Side-chain preferences of a minibinder against a GNAT superfamily N-acetyltransferase

A surface that mixes charged residues with threonines, alanines and prolines poses an awkward chemical problem, since a partner must cover its nonpolar parts without stripping water from polar groups that it cannot satisfy. Here the helices, strands and loops of a GNAT superfamily N-acetyltransferase from Nitrospirillum present such a surface to a three-helix minibinder of 77 residues. Every structure and binding outcome below comes from prediction, and none has been measured.

Target sequence: MIRDAIPDDFPKLSAMADRFIKAARWGIDPDPETITRTLTYLSASPDGALRVLVSDSGLPVGMAGGVLFPCIFNASHRIGQEAFVWVDPSYRGQGVALFRDLERELITKGAQTVIMANTMEIRPEAVGMLFRRMGYRPAETHYIKST

Starting binder sequence: EEFLRFLRRFLRKGDDSVFDRQMSRLRRMREAIRRAVRKGLLSPKRAKIQWKTIDEVARDLYRAYMEVKKERERRRR

A model of the two together, with the target as the first chain:
């Protein structure tokens, strides 16, 4: 089951965010207060989305976050961008539904273009194939450098 | 300004209910925070961060709503 996040979820969602940033291997230390503020903003703002994958026992086992903003080259064009998708390893078979749910949510909130990203550390080939089946095409590559 | 464009889309349809529904949702989130703290499911420190963030969203939403209403009144004159 996939639903909007509620305040009760946040201890578990914060733990997932910590696991996400560590799995991404970007060299960035997670900050619990920043994570709480970010997840709350995504949940509360009409320009944010925070969706939760819930197990049969009712526990949060995955989350998807997205943001909406105007295109920098055309402010009348709304972009919906996936910020993160995390599914706990034993529930990875349900990741497809979570990506599709986030896309639907961003479109419902007015996205005219939806951008999805995969991380190089989390099954990039499989997630890339999913995106192509969902109708996405590759658009850009991001490079990261620690200073 | 981009938030104002979003609200104008909804308010131009002559329906202040979009603003009312968003504010009601934020109020329900605040109530859920208080309940979670009483049940021991959410620490007071985390709840305070959530509450402050929701207050910021509510303030921004209200400001945008008021700008749209001022614009509609100028057009009627």
């Amino acid at each position: 089951m996939i639903r909007d996040a509620i305040p009760d979820d946040f201890p578990k969602l914060s733990a997932m965010a910590d696991r996400f940033i560590k799995a991404a291997r970007w060299g960035i230390d997670p900050d619990p207060e920043t994570i709480t503020r970010t997840l709350t903003y995504l949940s509360a703002s009409p320009d944010g989305a925070l969706r939760v994958l819930v197990s049969d026992s009712g526990l949060p086992v995955g989350m998807a976050g997205g943001v909406l903003f105007p295109c920098i080259f055309n402010a009348s064009h709304r972009i919906g961008q996936e910020a993160f998708v995390w599914v706990d390893p034993s529930y990875r078979g349900q990741g497809v539904a979570l990506f599709r749910d986030l896309e639907r949510e961003l479109i419902t909130k007015g996205a005219q273009t939806v951008i999805m990203a995969n991380t190089m550390e989390i099954r990039p080939e499989a997630v890339g194939m999913l995106f192509r089946r969902m109708g996405y095409r590759p658009a850009e590559t991001h490079y990261i450098k620690s200073t | 300004e981009e938030f104002l464009r979003f609200l104008r889309r909804f308010l131009r349809k002559g329906d202040d209910s979009v603003f009312d529904r968003q504010m009601s949702r934020l109020r329900r989130m605040r109530e859920a925070i208080r309940r979670a703290v009483r049940k021991g499911l959410l620490s007071p420190k985390r709840a305070k961060i959530q509450w402050k963030t929701i207050d910021e969203v509510a303030r921004d939403l209200y400001r945008a709503y008021m700008e749209v209403k001022k614009e509609r009144e100028r057009r009627r004159r």

At the outset, binder helix 1 lies against target P46, P70 and R78, helix 2 runs past target P7, S43 and A44, and helix 3 follows the target helix from E33 to A44. Mutations always refer to the binder, and each design is built on the running best and compared with it.

The first design, Q50D, ranks far worse than the start. The original glutamine, in helix 3, rests against target F10 and T40, whereas the aspartate variant cannot be placed reliably on the target. Burying a carboxylate beside an aromatic ring is plausibly costly, though there are no new contacts to confirm this.

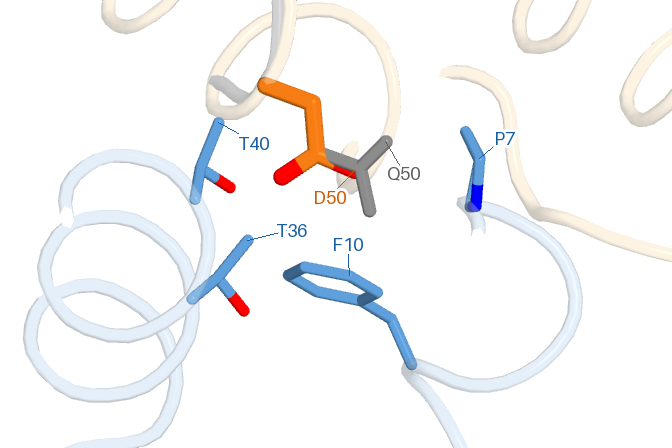
Q50D is laid onto the earlier design's pose near target F10 and T40, with the old side chain gray, the new one orange and target residues blue. These views use one predicted model apiece and draw its polar contacts as dashes; the text follows the consensus of the predictions, so the two can differ.

With F6L, the ranking stays about the same, and the start remains the running best. The helix 1 phenylalanine touches target P46 and R78, while leucine finds no lasting contact and binder E2 gains a salt bridge to R78. Either the ring contributes little or the new bridge offsets its loss.

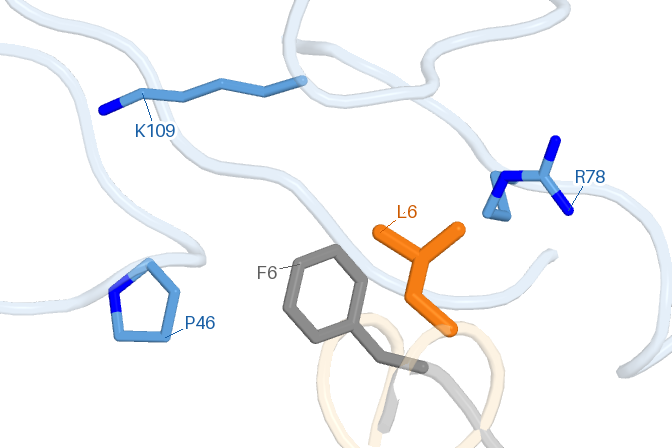
F6L is shown with target P46, R78 and K109.

E1M together with Q50A ranks far better, and this design becomes the running best. Neither residue at position 1 holds a steady contact at this stage. Alanine 50 gives up target F10 but keeps T40, while binder M29 reaches T40, A36 meets target P7, and E2 gains a backbone hydrogen bond to target R78. Binder L42 leaves target P11, and R46 loses its hydrogen bonds to target S14 and T36. A smaller residue at 50 may let the helices settle more snugly, although the two mutations are not tested apart.

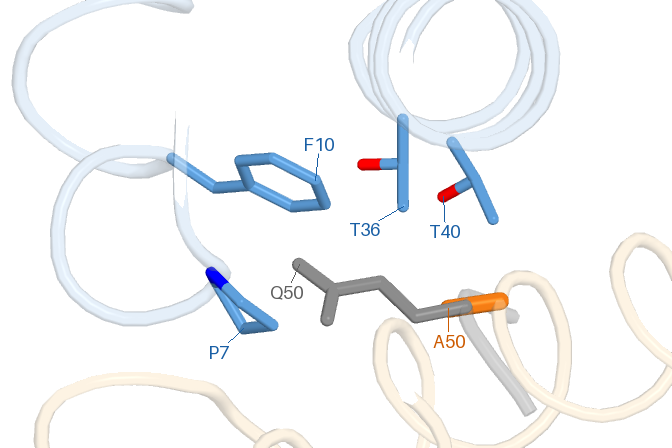
Q50A is shown with target P7, F10, T36 and T40.

Adding K45A and T53V, both in helix 3, gives a design that ranks better, and both are carried forward. Alanine 45 forfeits the lysine's salt bridge to target E33. Valine 53 touches target R37, T40 and Y41 just as threonine does, and binder R46 now leans on target P32 and T36. Exchanging a hydroxyl for a methyl may suit a partly buried spot beside the tyrosine, but the gain belongs to the pair.

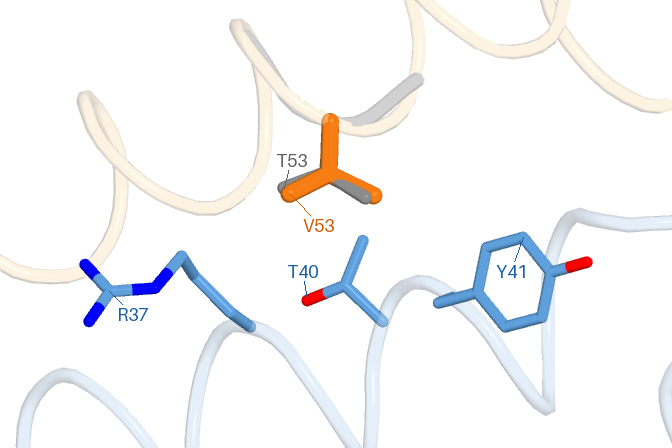
T53V is drawn among target R37, T40 and Y41.

R46E also ranks better and joins the running best. The arginine lies against target P32 and T36, whereas the glutamate only grazes T36. Elsewhere, binder F6 loses target R78 and G110, and V57 loses target Y41. These losses do not explain the improvement; one possibility is that reducing the binder's considerable positive charge helps.

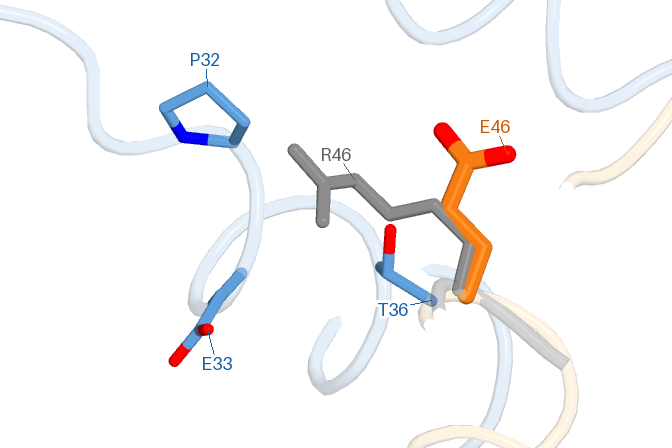
R46E appears beside target P32, E33 and T36.

The combination of L41S and I49M ranks far worse and is dropped. Leucine 41, in the loop between helices 2 and 3, rests on target D8, but serine merely brushes D8 and P11. Methionine 49 keeps the isoleucine's contacts with target E33, T36 and R37, while binder A36 parts from target P7. Lost loop packing or the greater flexibility of methionine could be responsible.

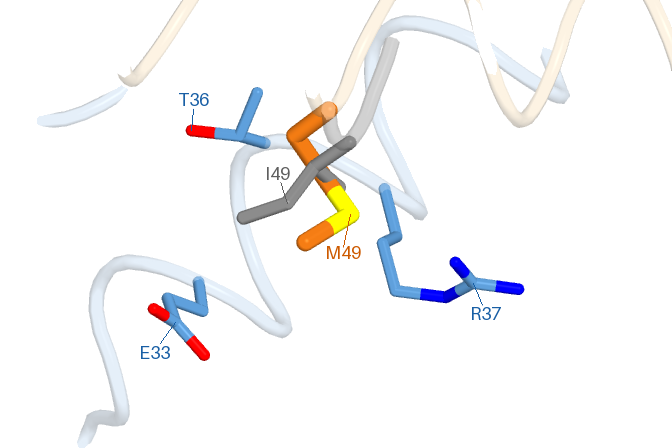
I49M is shown with target E33, T36 and R37.

A design carrying A32Q and V53R ranks worse. Glutamine 32 still touches target P7 from helix 2, but binder A36 loses that proline as M29 gains it. Arginine 53 retains the valine's neighbors while bringing a positive charge close to target R37. Repulsion there, or crowding at P7, may outweigh a new salt bridge from binder E56 to R37 and the return of binder V57 to target Y41.

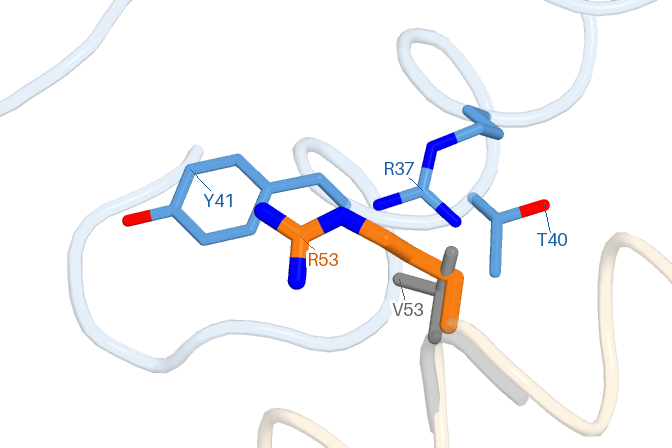
V53R is drawn with target R37, T40 and Y41.

R5D leaves the ranking essentially unchanged and is not retained. The helix 1 arginine only skims target A75 and S76, and the aspartate has no persistent partner. Tolerance of a charge reversal suggests that this position is peripheral.

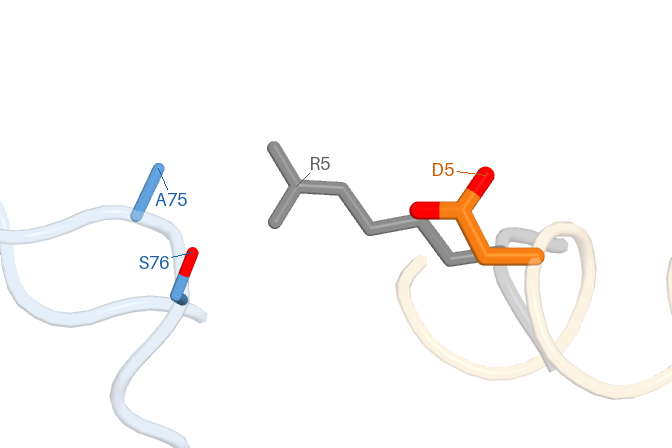
R5D appears near target A75 and S76.

On its own, E2N ranks worse. Both side chains lie against target P70 and R78, but the backbone hydrogen bond to target D47 disappears with asparagine. Losing that bond, or the negative charge near R78, probably costs more than is recovered by binder R5 meeting target S76 and V57 meeting target Y41.

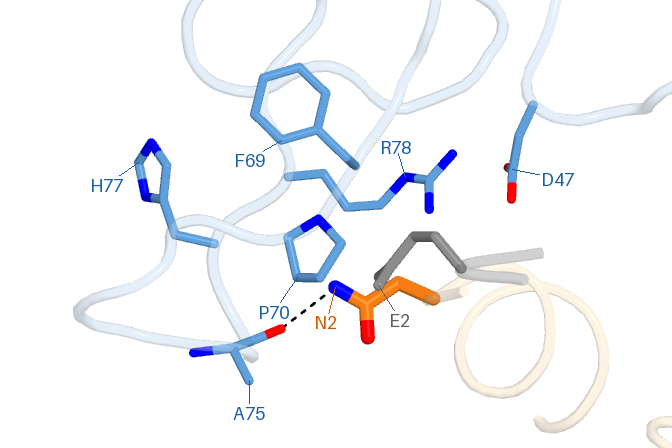
E2N is shown with target residues including D47, P70 and R78.

A50E ranks far worse than the running best. Alanine touches only target T40, while glutamate extends to F10 and T36 as well. At the same time, binder M29 and I54 lose T40, and A36 loses target P7. The longer side chain seems to gain contacts at its neighbors' expense. Taken with the glutamine and aspartate results, this suggests that position 50 accommodates both bulk and negative charge poorly.

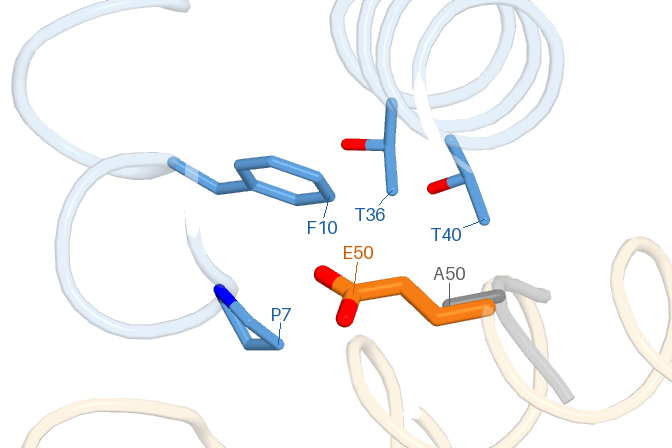
A50E is drawn among target P7, F10, T36 and T40.

Pairing E2Y with L26M yields a design that ranks worse. Tyrosine keeps target P70 but loses R78 and the backbone hydrogen bond to D47. In helix 2, leucine 26 sits on target A44, whereas methionine makes only glancing contact with A44 and P46. Binder V57 also shifts from target A44 to Y41. Both mutated sites loosen, so either could account for the decline.

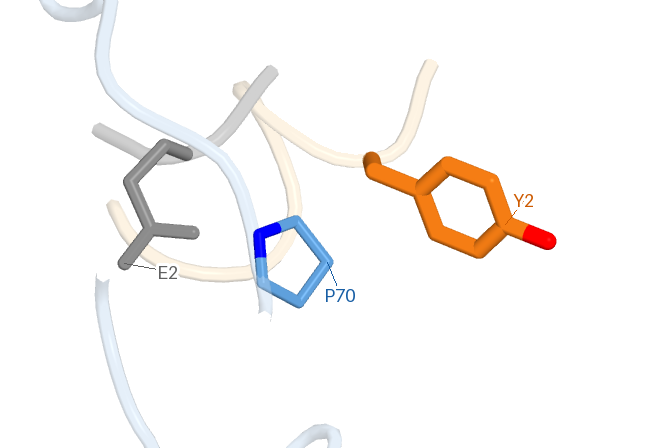
E2Y is shown beside target P70, with the old binder laid onto the new pose.

When A32N and K39H are made together, the design ranks far worse. Asparagine 32 stays on target P7, but binder A36 loses it. Histidine 39, shorter than lysine and mostly neutral, does not preserve the salt bridge from helix 2 to target D8. The pair appears to disturb the hold on these adjacent target residues.

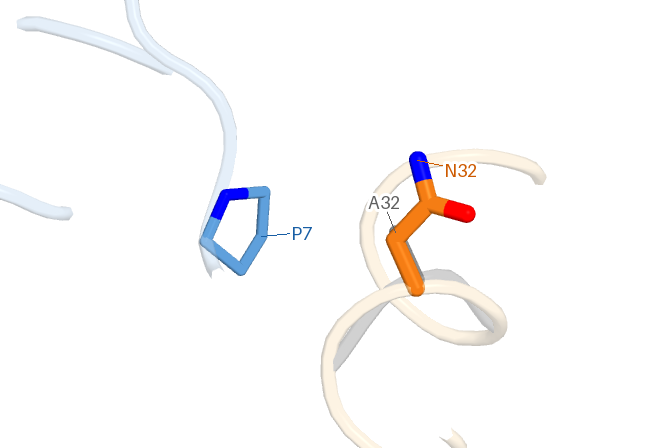
A32N is drawn against target P7.

K39F with V53A likewise ranks far worse. Phenylalanine abandons the salt bridge to target D8 and finds no steady replacement. Alanine 53 reaches target T40 but falls short of R37 and Y41, and binder A36 again leaves target P7. A new bridge between binder E56 and target R37 apparently cannot compensate, though the share due to each mutation is unknown.

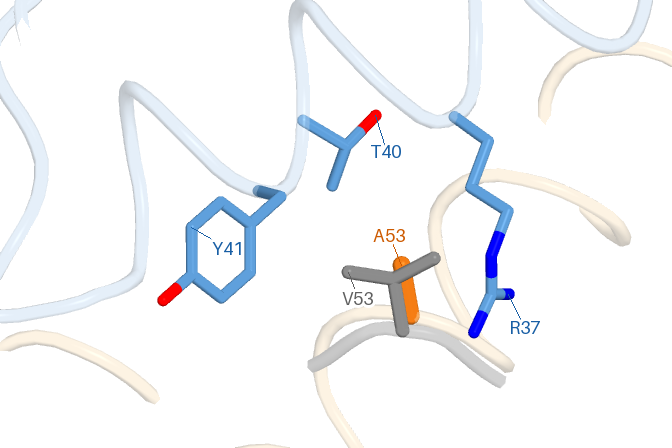
V53A appears with target R37, T40 and Y41.

The design with L26F and A32S ranks worse. Despite its size, phenylalanine scarcely reaches target A44, on which leucine rests, and serine keeps the alanine's contact with target P7. Binder V57 trades target A44 for Y41, and E2 picks up target F69. The same V57 shift accompanies L26M, hinting that leucine's shape helps seat the binder around A44, although a penalty from serine cannot be excluded.

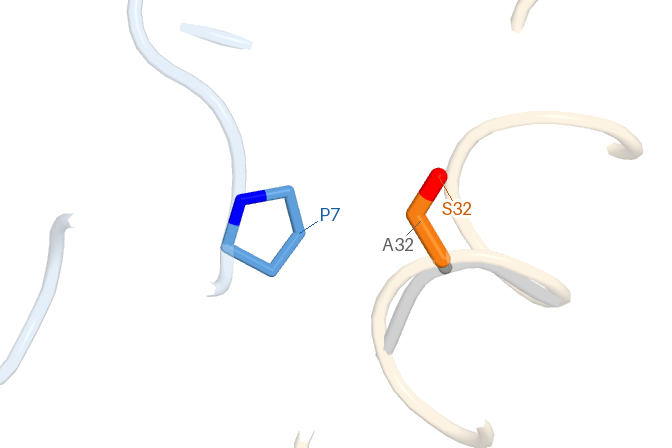
A32S is shown next to target P7.

Together, E2T and R25K rank worse. Threonine 2 touches target D47, L68, F69, P70 and R78, and its backbone hydrogen bond goes to R78 in place of D47, while binder M1 loses target P46. Arginine 25, in helix 2, hydrogen bonds to the backbone of target S43 and A44; lysine keeps only S43 and sits near the like charge of target K109. The broader contact at position 2 may not make up for losing the acid and the arginine's forked hydrogen-bonding group.

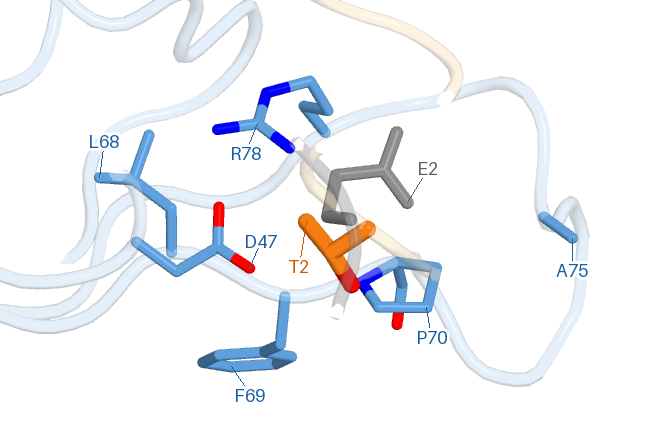
E2T is drawn with target D47, L68, F69, P70, A75 and R78.

Introducing M29W and I49Y produces a design that ranks worse. Tryptophan 29 keeps target S43 and A44 and spreads onto I6, P7 and F10, but gives up the methionine's contact with T40. Tyrosine 49 retains target E33 and T36 and loses R37. Binder L42 gains target F10, yet K52 approaches the like charge of target R37 and V57 leaves target A44. The large rings plausibly disrupt the fit along the target helix.

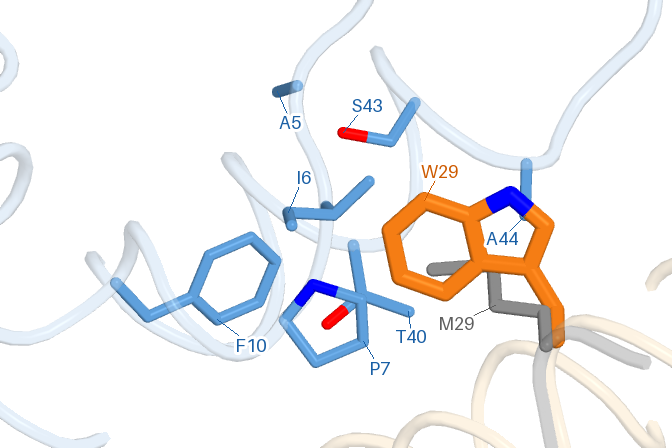
M29W is shown with target residues including I6, P7, F10, T40, S43 and A44.

The overall best is therefore the design reached with R46E, which carries E1M, K45A, R46E, Q50A and T53V. It ranks far better than the start, and its interface is predicted with confidence.

Final binder sequence: MEFLRFLRRFLRKGDDSVFDRQMSRLRRMREAIRRAVRKGLLSPAEAKIAWKVIDEVARDLYRAYMEVKKERERRRR

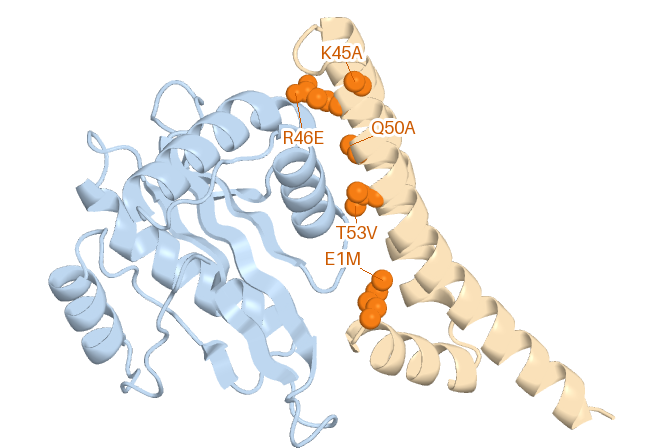
The whole final complex is shown with the target pale blue, the binder pale orange and the side chains that differ from the start as orange spheres.

Against this target, the predictions favor a closely fitted aliphatic core, with binder M29, A50, V53 and I54 gathered around target T40, I49 against target E33, T36 and R37, and L26 and V57 on target A44. The clearest preference is for a small, uncharged residue at binder position 50. Paired mutations suggest, less firmly, valine at 53, isoleucine at 49, leucine at 26 and alanine at 32, where binder A32, I33 and A36 cover target P7.

Around that core, the predictions favor glutamate at binder position 2 near target R78 and glutamate over arginine at 46, and probably arginine at 25 for the target backbone and lysine at 39 for target D8. Binder positions 5 and 6 tolerate the changes tried. Acids at 50 are strongly disfavored, and the paired designs caution against a positive charge at 53, polar residues at 32 and large aromatics at 26, 29 and 49. Touching more of this target is not enough to improve predicted binding, especially when neighboring residues lose their hold on target P7, T40 or A44.